# Reshaping a nanobody against alkylmercury lyase

The surface this nanobody covers on an actinomycete alkylmercury lyase is made of two helices, the loop that follows one of them, and both ends of the chain. It mixes greasy leucine and isoleucine side chains with several acidic ones. Every structure and every change in binding here comes from computation, not experiment.

Target: MEIELAVVPDCPNAEAARQVLRQALAEIELDGAALVTRVVSSEAEAREIGFVGSPSIRFNGQDPFVEPGQQVGLSCRMYRTPAGLRGVPGVQAVRQALLDALTAESP

Starting nanobody: EVQLVESGGGLVQPGGSLRLSCAASGGTISSRLIGWFRQAPGKEREFVAAIYWKVDYIAYADSVKGRFTISADNSKNTAYLQMNSLKPEDTAVYYCAKIRLIKDYDWGQGTLVTVSS

Predicted structure:
């Protein structure tokens, strides 16, 4: 499994998103997994990878949080969480998405 | 390291039931993501069901949802796959494994399930 954090340059939520991802990995005993950070700095790159805003978490090149109607772009992104709208997804949502990606991956 | 051994396969008629067992040693299954997989002749190994008991996670392949139930008995350190309403297309060798971030799974010998009239 490839695990990637995609952000725009100087994203204020980049470290918070990284910490959420690390916590989700630790809760399922994958805290030693390599995380790749990708800086998306052009509209062309955003279109190429389907980047819908910063920060994005991607498992095997797929963003599990993309909603219908979201547009590709270099904008800031908001996530629905139990605590309301936030600049990063919740840890439990990331853990769920990570487990779903692991079980969907071909052996 | 956790070692997993499959058992419980056999010959059954369509509509029948079987329960497969995945017995663990050298570690506990409750703190691991344990998966059942199957491989029919001439086909690739495919996902069937998974359980991560510690975090209350269960998932099923669409083809078995509603017919198969995965569970764990921590006192016996064993995961189970209850297979009901079996169909000929469920015929395969069934494997259990620890689902890992890296695709170097330590596959066992598996247990053969044959669904035939």
């Amino acid at each position: 499994m490839e695990i990637e954090l995609a952000v725009v340059p100087d994203c204020p939520n980049a470290e918070a998103a990284r910490q959420v991802l690390r916590q989700a990995l630790a809760e399922i005993e994958l805290d030693g997994a390599a995380l790749v950070t990708r800086v998306v700095s052009s509209e062309a790159e955003a279109r190429e990878i389907g980047f819908v805003g910063s920060p994005s978490i991607r498992f095997n090149g797929q963003d599990p949080f993309v909603e219908p109607g979201q547009q590709v772009g270099l904008s800031c992104r908001m996530y629905r969480t139990p605590a309301g709208l936030r600049g990063v997804p919740g840890v439990q949502a990331v853990r769920q998405a990570l487990l779903d990606a692991l079980t969907a991956e071909s052996p | 390291e956790v070692q997993l051994v499959e058992s419980g396969g056999g010959l059954v008629q369509p509509g029948g039931s079987l329960r497969l067992s995945c017995a663990a040693s050298g570690g506990t299954i409750s703190s691991r993501l344990i998966g059942w997989f199957r491989q029919a002749p001439g086909k690739e190994r495919e996902f069937v069901a998974a359980i991560y008991w510690k975090v209350d996670y269960i998932a099923y392949a669409d083809s078995v949802k509603g017919r198969f139930t995965i569970s764990a008995d921590n006192s016996k350190n064993t995961a189970y796959l209850q297979m009901n309403s079996l169909k000929p297309e469920d015929t395969a060798v069934y494997y259990c494994a620890k689902i890992r971030l890296i695709k170097d799974y330590d596959w066992g010998q598996g247990t053969l399930v044959t669904v035939s009239s």

Numbering runs sequentially along each chain, with no antibody scheme. Target residues are flagged as such, and all others are the binder's. Each mutant is built on the running best and compared with it.

1. At the start, Y52 in CDR2 rests on target I28, and Y105 in CDR3 on target P107. Should Y52H/Y105W be considered a gain-of-binding mutant? Yes, it is predicted to gain binding, and it becomes the running best. H52 keeps the I28 contact, while W105 only grazes target L102. The pose shifts: S31 and R32 in CDR1 reach target E29, K54 loses its salt bridge there, and L101 leaves target M1. The new seating may explain the gain, but neither swap can claim it alone.

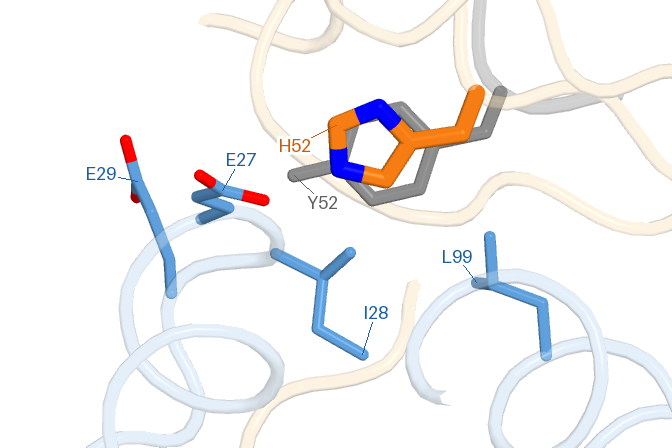
Y52H beside target I28 and E29, with the old side chain in gray, the new one in orange and target residues in blue. Only one of the repeated predictions is pictured each time, with dashes for its possible hydrogen bonds; only those that persist from model to model count as bonds in the text.

2. R32 forms a salt bridge with target E29, A50 in CDR2 brushes target T103, and H52 sits on target I28. What happens if we go with R32K/A50S/H52F? Predicted binding gets weaker. S50 hydrogen-bonds to T103 and F52 adds target L99, but K32 reaches only the backbone of E29, and S31 lets go of that residue. The combined losses around E29 may outweigh the additions.

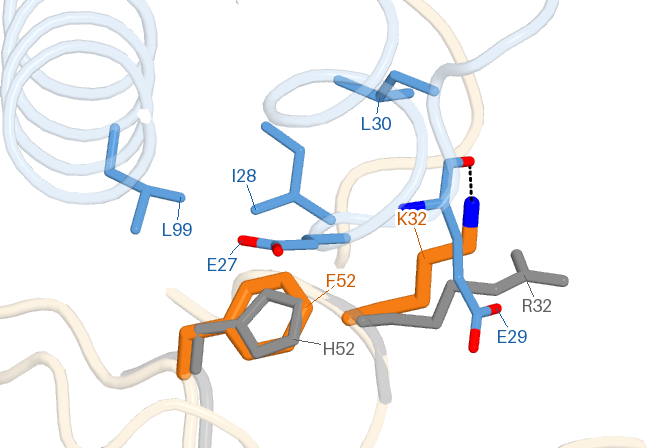
H52F and R32K near target I28, E29 and L99.

3. In CDR3, L101 skims target L30 and I102 lies against target M1. Would L101G/I102S be an affinity-maturing change? No, it erodes predicted affinity. S102 makes a backbone hydrogen bond with M1, but the isoleucine's packing is gone and K103 also leaves M1. In this setting, the new bond probably doesn't repay the lost side-chain contact.

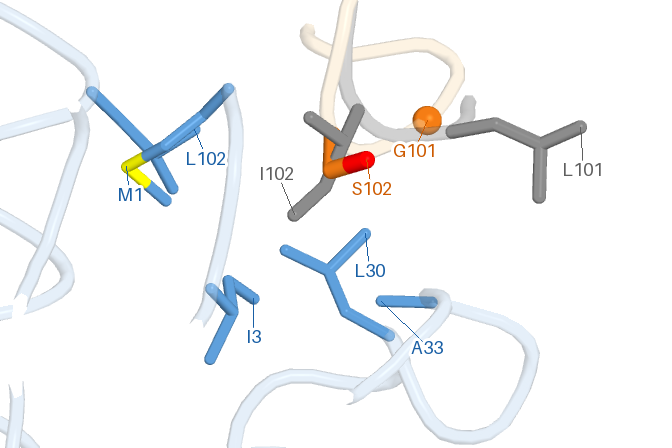
I102S and L101G near target M1, L30 and A33.

4. S31 hydrogen-bonds to target E29, and K103 in CDR3 leans on target M1 and E105. Would the binder do better or worse after S31T/K103G? Neither; it is expected to bind similarly, so the running best stays. Threonine keeps the hydroxyl and its bond. G103 gives up most of the lysine's contact, which I102 may offset by settling against target L30.

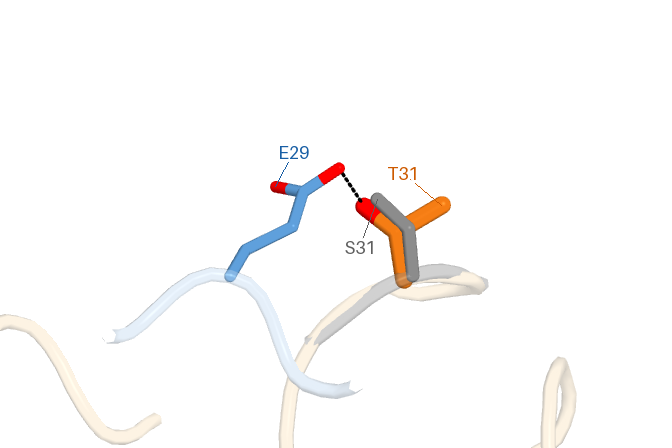
S31T beside target E29.

5. D56 in CDR2 has no lasting contact with the target, and L101 only skims target L30. Does D56G/L101G bind better or worse than the running best? About the same, by prediction, and it is not kept. The glycines leave the contacts as they were, so neither side chain seems to be doing much. That points to I102S, or the pairing, as the cost in mutant 3.

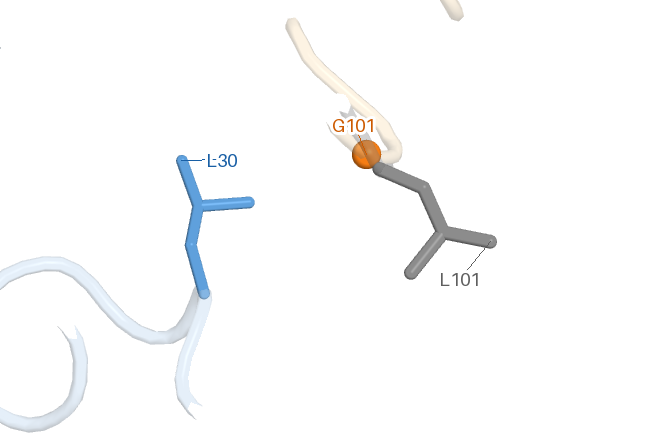
L101G near target L30.

6. S31 still holds target E29, and L101 still sits loosely by target L30. If we introduce S31E/L101A, does binding go down? No, it is predicted to go up, giving a new running best. A101 is as loosely engaged as the leucine, and E31 puts a negative charge beside the negative E29. K54 regains its salt bridge to E29 while R32 loses its own. These contacts don't explain the gain.

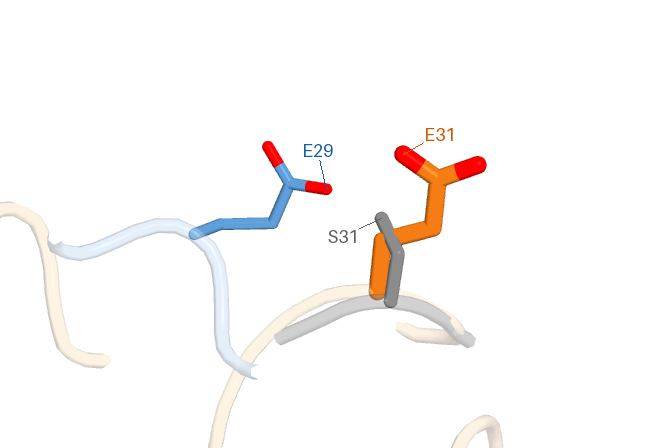
S31E beside target E29.

7. In CDR2, K54 pairs with target E29, while Y57 lies across target Q96, L99 and T103 and hydrogen-bonds to target D100. A101 grazes target L30. Does K54R/Y57H/A101M count as a gain-of-binding mutant? No, it loses binding in the model. R54 keeps the salt bridge and adds a bond to the backbone of target E27, and M101 stays loose. H57 retains only L99, so the likeliest cost is the tyrosine's reach along the helix.

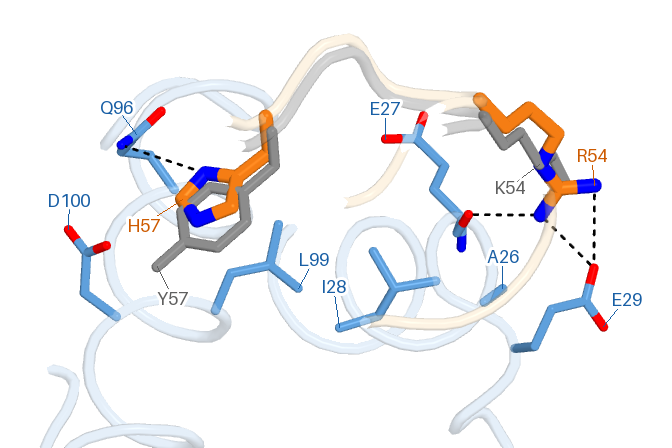
Y57H and K54R with target E27, E29, Q96, L99 and D100.

8. R32 and K54 both hold target E29, and H52 rests on target I28. What does R32K/H52R/K54M do to binding? The prediction gets much weaker, and no reliable pose emerges, so there are no new contacts to read. Removing a salt bridge while putting a long, charged arginine at a greasy spot could plausibly unseat the binder.

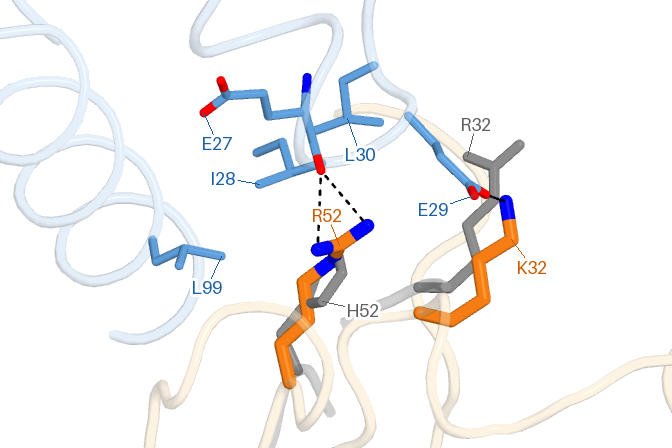
H52R and R32K near target I28, E29 and L99.

9. V55 in CDR2 touches target I28 and R95. In CDR3, I99 nestles against target L30 and L102, and R100 brushes L30. Would V55G/I99V/R100K mature affinity? No, predicted affinity erodes sharply. K100 stays peripheral, but G55 keeps only faint contacts, V99 no longer reaches L102, and K54's salt bridge goes. Trimming two hydrophobic side chains at once probably leaves the interface underfilled.

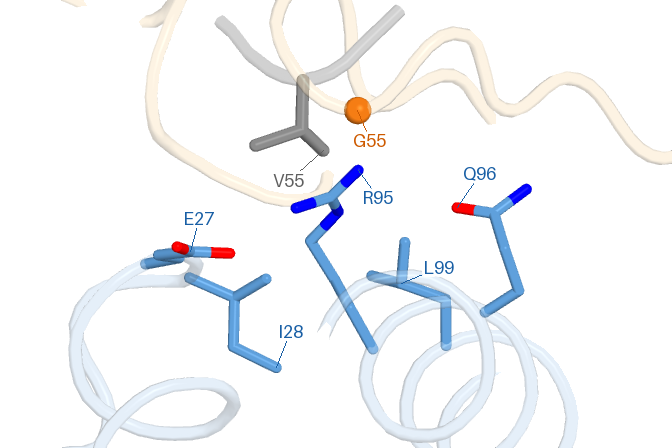
V55G near target I28, R95 and Q96.

10. In CDR3, A101 grazes target L30, I102 rests on target M1 and A33, and W105 now touches target P107. Is binding better or worse after A101G/I102S/W105H? Better, by prediction, and this becomes the running best. H105 makes no stable contact, but G101 forms backbone hydrogen bonds with target M1 and D31, and S102 with target G32. K98 gains a salt bridge to target D31, R100 leans on it, and H52 bonds to the backbone of target I28. Small residues may let CDR3 lie close against the target's loop. The same G101 and S102 lost ground in mutant 3, so the surrounding sequence seems to matter.

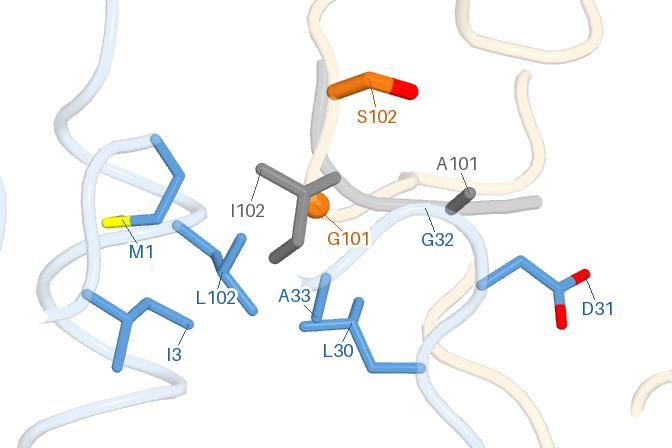
I102S and A101G with target M1, D31, G32 and A33.

11. E31 sits near the like-charged target E29, V55 touches target R95, and S102 pairs its backbone with target G32. Does E31R/V55K/S102T bind better or worse than the running best? Worse; computed binding drops steeply. R31 does make a salt bridge with E29, but K55 brings a positive charge up to R95. T102 loses the G32 bond, and K98 loses target D31. Repulsion and a disturbed CDR3 probably outweigh the new charge pair.

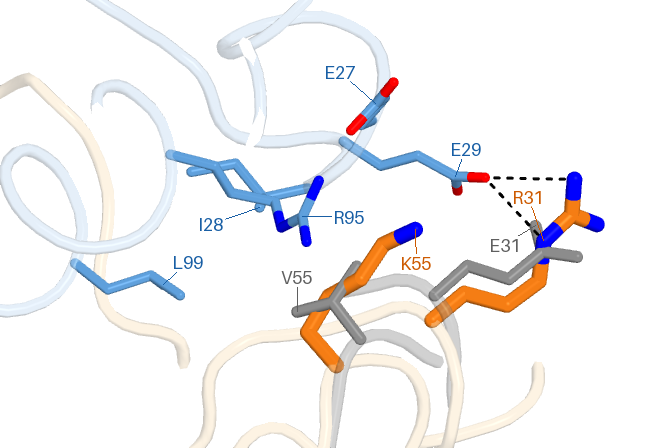
V55K and E31R with target E27, E29 and R95.

12. Y57 spans target Q96, L99, D100 and T103, I99 touches target L102, and G101 bonds to the backbone of target M1 and D31. With Y57R/I99V/G101A, does binding go down? Yes, the prediction drops a long way. A101 keeps its backbone bonds, but S102 loses target G32 and V99 hardly reaches L102. R57 keeps L99 and forms a salt bridge with D100, which seems a poor trade for the ring's broad contact and the hydroxyl's bonding.

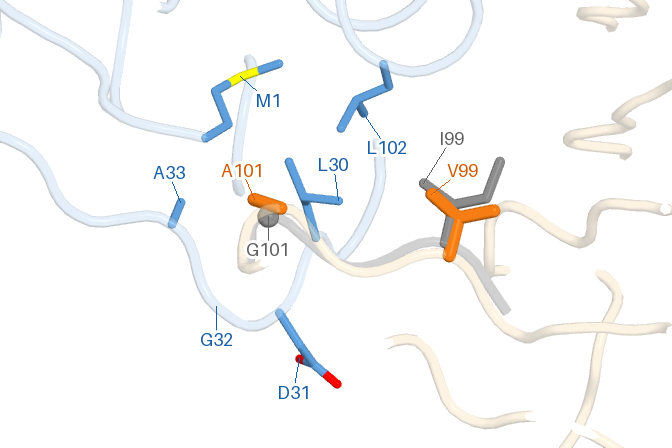
G101A and I99V with target M1, L30, D31 and L102.

13. R32 again has a salt bridge to target E29, R100 leans on target D31, and G101 holds the backbone of target M1 and D31. Should R32A/R100G/G101L be called a gain-of-binding mutant? No, it is predicted to lose binding. A32 leaves the target and G100 nearly does. L101 presses on target M1, L30 and A33 but forfeits the backbone bonds, and K98's salt bridge goes too. The bulkier leucine may hold CDR3 away from the target's loop.

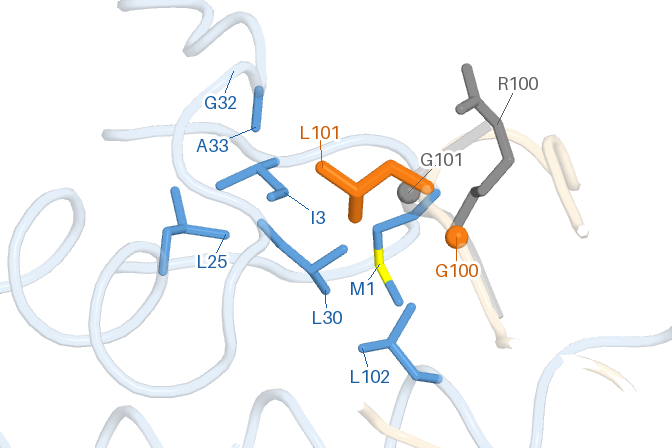
G101L and R100G near target M1, L30 and A33.

14. L33 in CDR1 contacts target L99 and L102, and I99 shares L102. What happens if we go with L33V/I99F? Nothing much; predicted binding is roughly unchanged, and the running best stays. Both new side chains touch L102, though V33 falls short of L99 and R100 slips off target D31. This greasy patch seems to accept other hydrophobic shapes, perhaps because one side chain grows as the other shrinks.

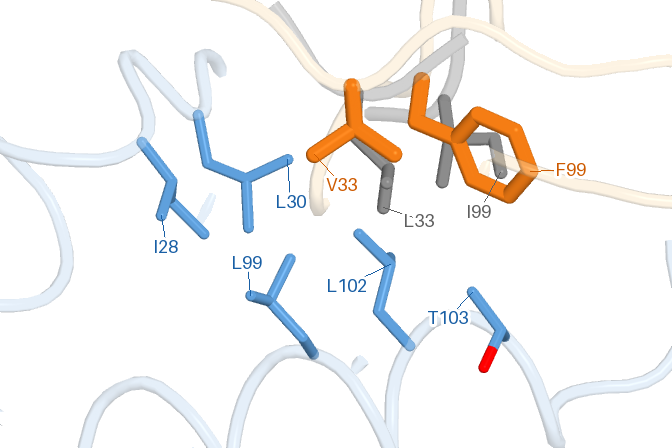
L33V and I99F with target L99 and L102.

15. R32 pairs with target E29, and V55 touches target R95. Would R32H/V55M be an affinity-maturing change? No, modelled affinity stays flat, and the swaps are not kept. H32 trades the salt bridge for a bond to E29's backbone, while the longer M55 adds target E27 and I28. Either the extra packing compensates or that salt bridge is worth little.

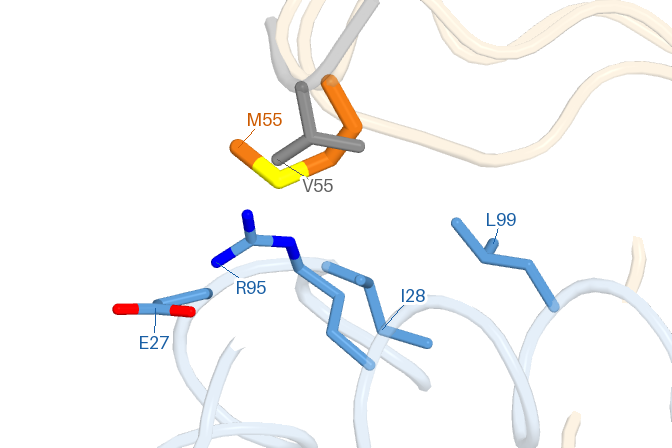
V55M with target E27, I28 and R95.

16. E31 lies near target E29, H52 touches target I28 and bonds to its backbone, and K103 rests on target E105. Would the binder do better or worse after E31R/H52I/K103H? Much worse, according to the prediction. R31 spreads over target E27, I28 and E29, H103 keeps E105, and I52 touches I28 and target L99. Isoleucine cannot make the histidine's hydrogen bond, however, and S102 loses target G32. Those bonds may matter more than the added contact.

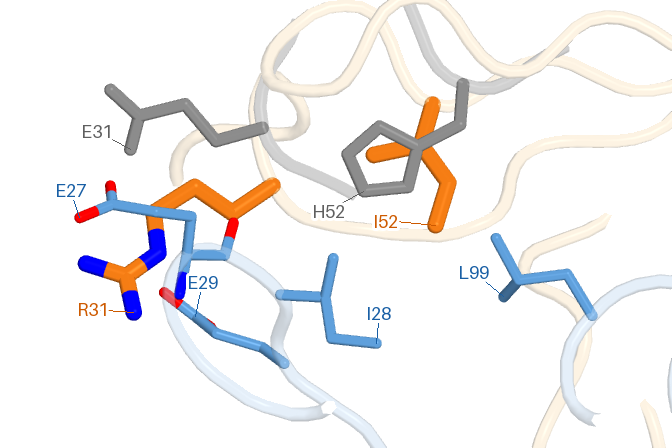
E31R and H52I with target E27, I28, E29 and L99.

17. Y57 lies along the target's helix and hydrogen-bonds to target L99, D100 and T103, while I99 touches target L102. Does Y57L/I99L bind better or worse than the running best? Worse; expected binding falls heavily. L99 of the binder keeps its contact. L57 touches target R95, Q96 and L99 but has no hydroxyl to bond with, and the hydrogen bonds of H52 and S102 vanish too. As with histidine and arginine, the replacement seems to do only part of the tyrosine's job.

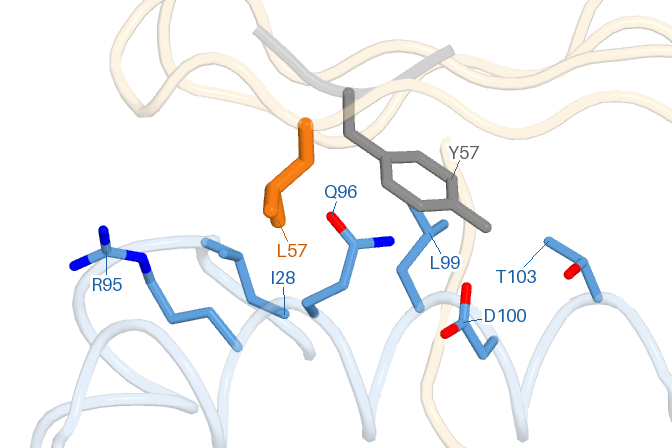
Y57L with target Q96, L99, D100 and T103.

18. In CDR3, K98 forms a salt bridge with target D31, and S102 bonds to the backbone of target G32. If we introduce K98H/S102A, does binding go down? Yes, it is predicted to drop sharply. H98, shorter and mostly uncharged, loses the target, and A102 turns up against target E105. R100 leaves D31, and G101 loses its bond to target M1. CDR3 appears to have slipped off the loop, though either swap could be responsible.

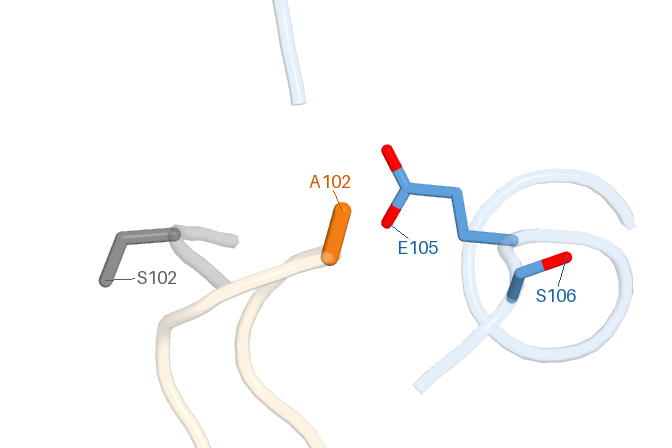
S102A near target E105 and S106, with the old binder laid onto the new pose.

19. H52 holds target I28, and S102 holds target G32. Is H52W/S102L a gain-of-binding mutant? No, it suffers a large predicted loss, and the model cannot place it with confidence. Both swaps add bulk where the running best lies close to the target's backbone, so crowding is a reasonable guess.

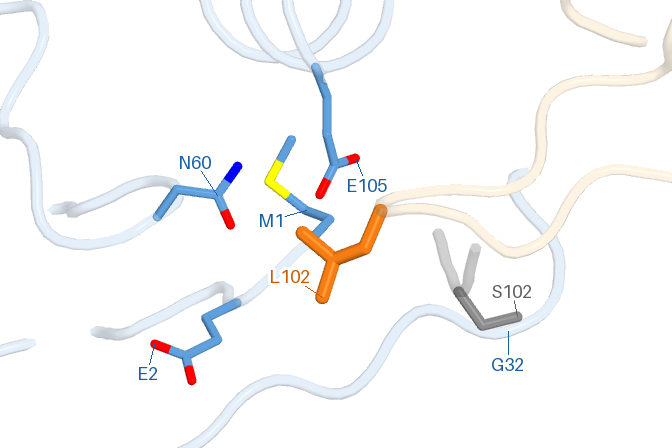
S102L near target M1, G32 and E105, with the mutant laid onto the earlier design's pose.

The best design overall is mutant 10, which differs from the start by S31E/Y52H/L101G/I102S/Y105H. It is predicted to bind far better than the starting nanobody, with a confidently modelled interface.

Final nanobody: EVQLVESGGGLVQPGGSLRLSCAASGGTISERLIGWFRQAPGKEREFVAAIHWKVDYIAYADSVKGRFTISADNSKNTAYLQMNSLKPEDTAVYYCAKIRGSKDHDWGQGTLVTVSS

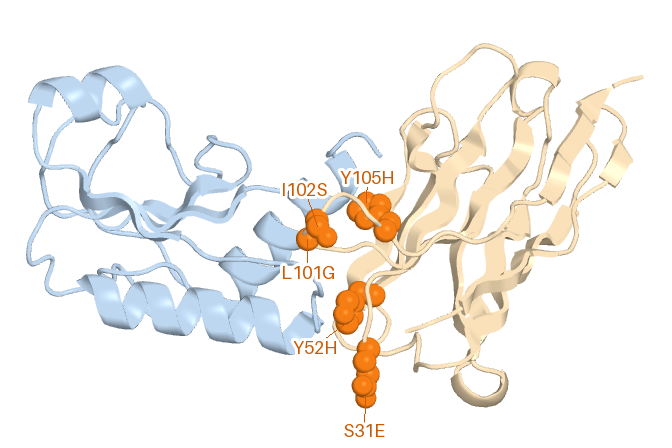
The whole final complex, with the target in pale blue, the binder in pale orange and the side chains that differ from the start as orange spheres.

So what does this target want? Swaps always came in groups, so the lessons are inferences. Along the helix from target R95 to T103, the predictions favor tyrosine at binder position 57, for both its ring and its hydroxyl, and hydrophobic side chains at 33, 55 and 99, with some freedom of shape. At 52 they favor histidine, which can both touch target I28 and bond to its backbone. Framework residues F37, R45 and W107 rest on target P107, and F47 on target T103, but none was varied.

At the loop around target D31, the predictions favor lysine at 98 for the salt bridge, with glycine at 101 and serine at 102 pairing backbone to backbone, at least alongside the other retained swaps. Charge pairing with target E29 looks less important: E31 is tolerated beside it, and both mutants carrying R31 fare badly.

The predictions argue against replacing Y57, shrinking 55 and 99 together, putting lysine next to target R95, or adding bulk at 52, 101 or 102 of the final design. Every mutant of that design that gives up the backbone bond to target G32 is predicted to bind much worse.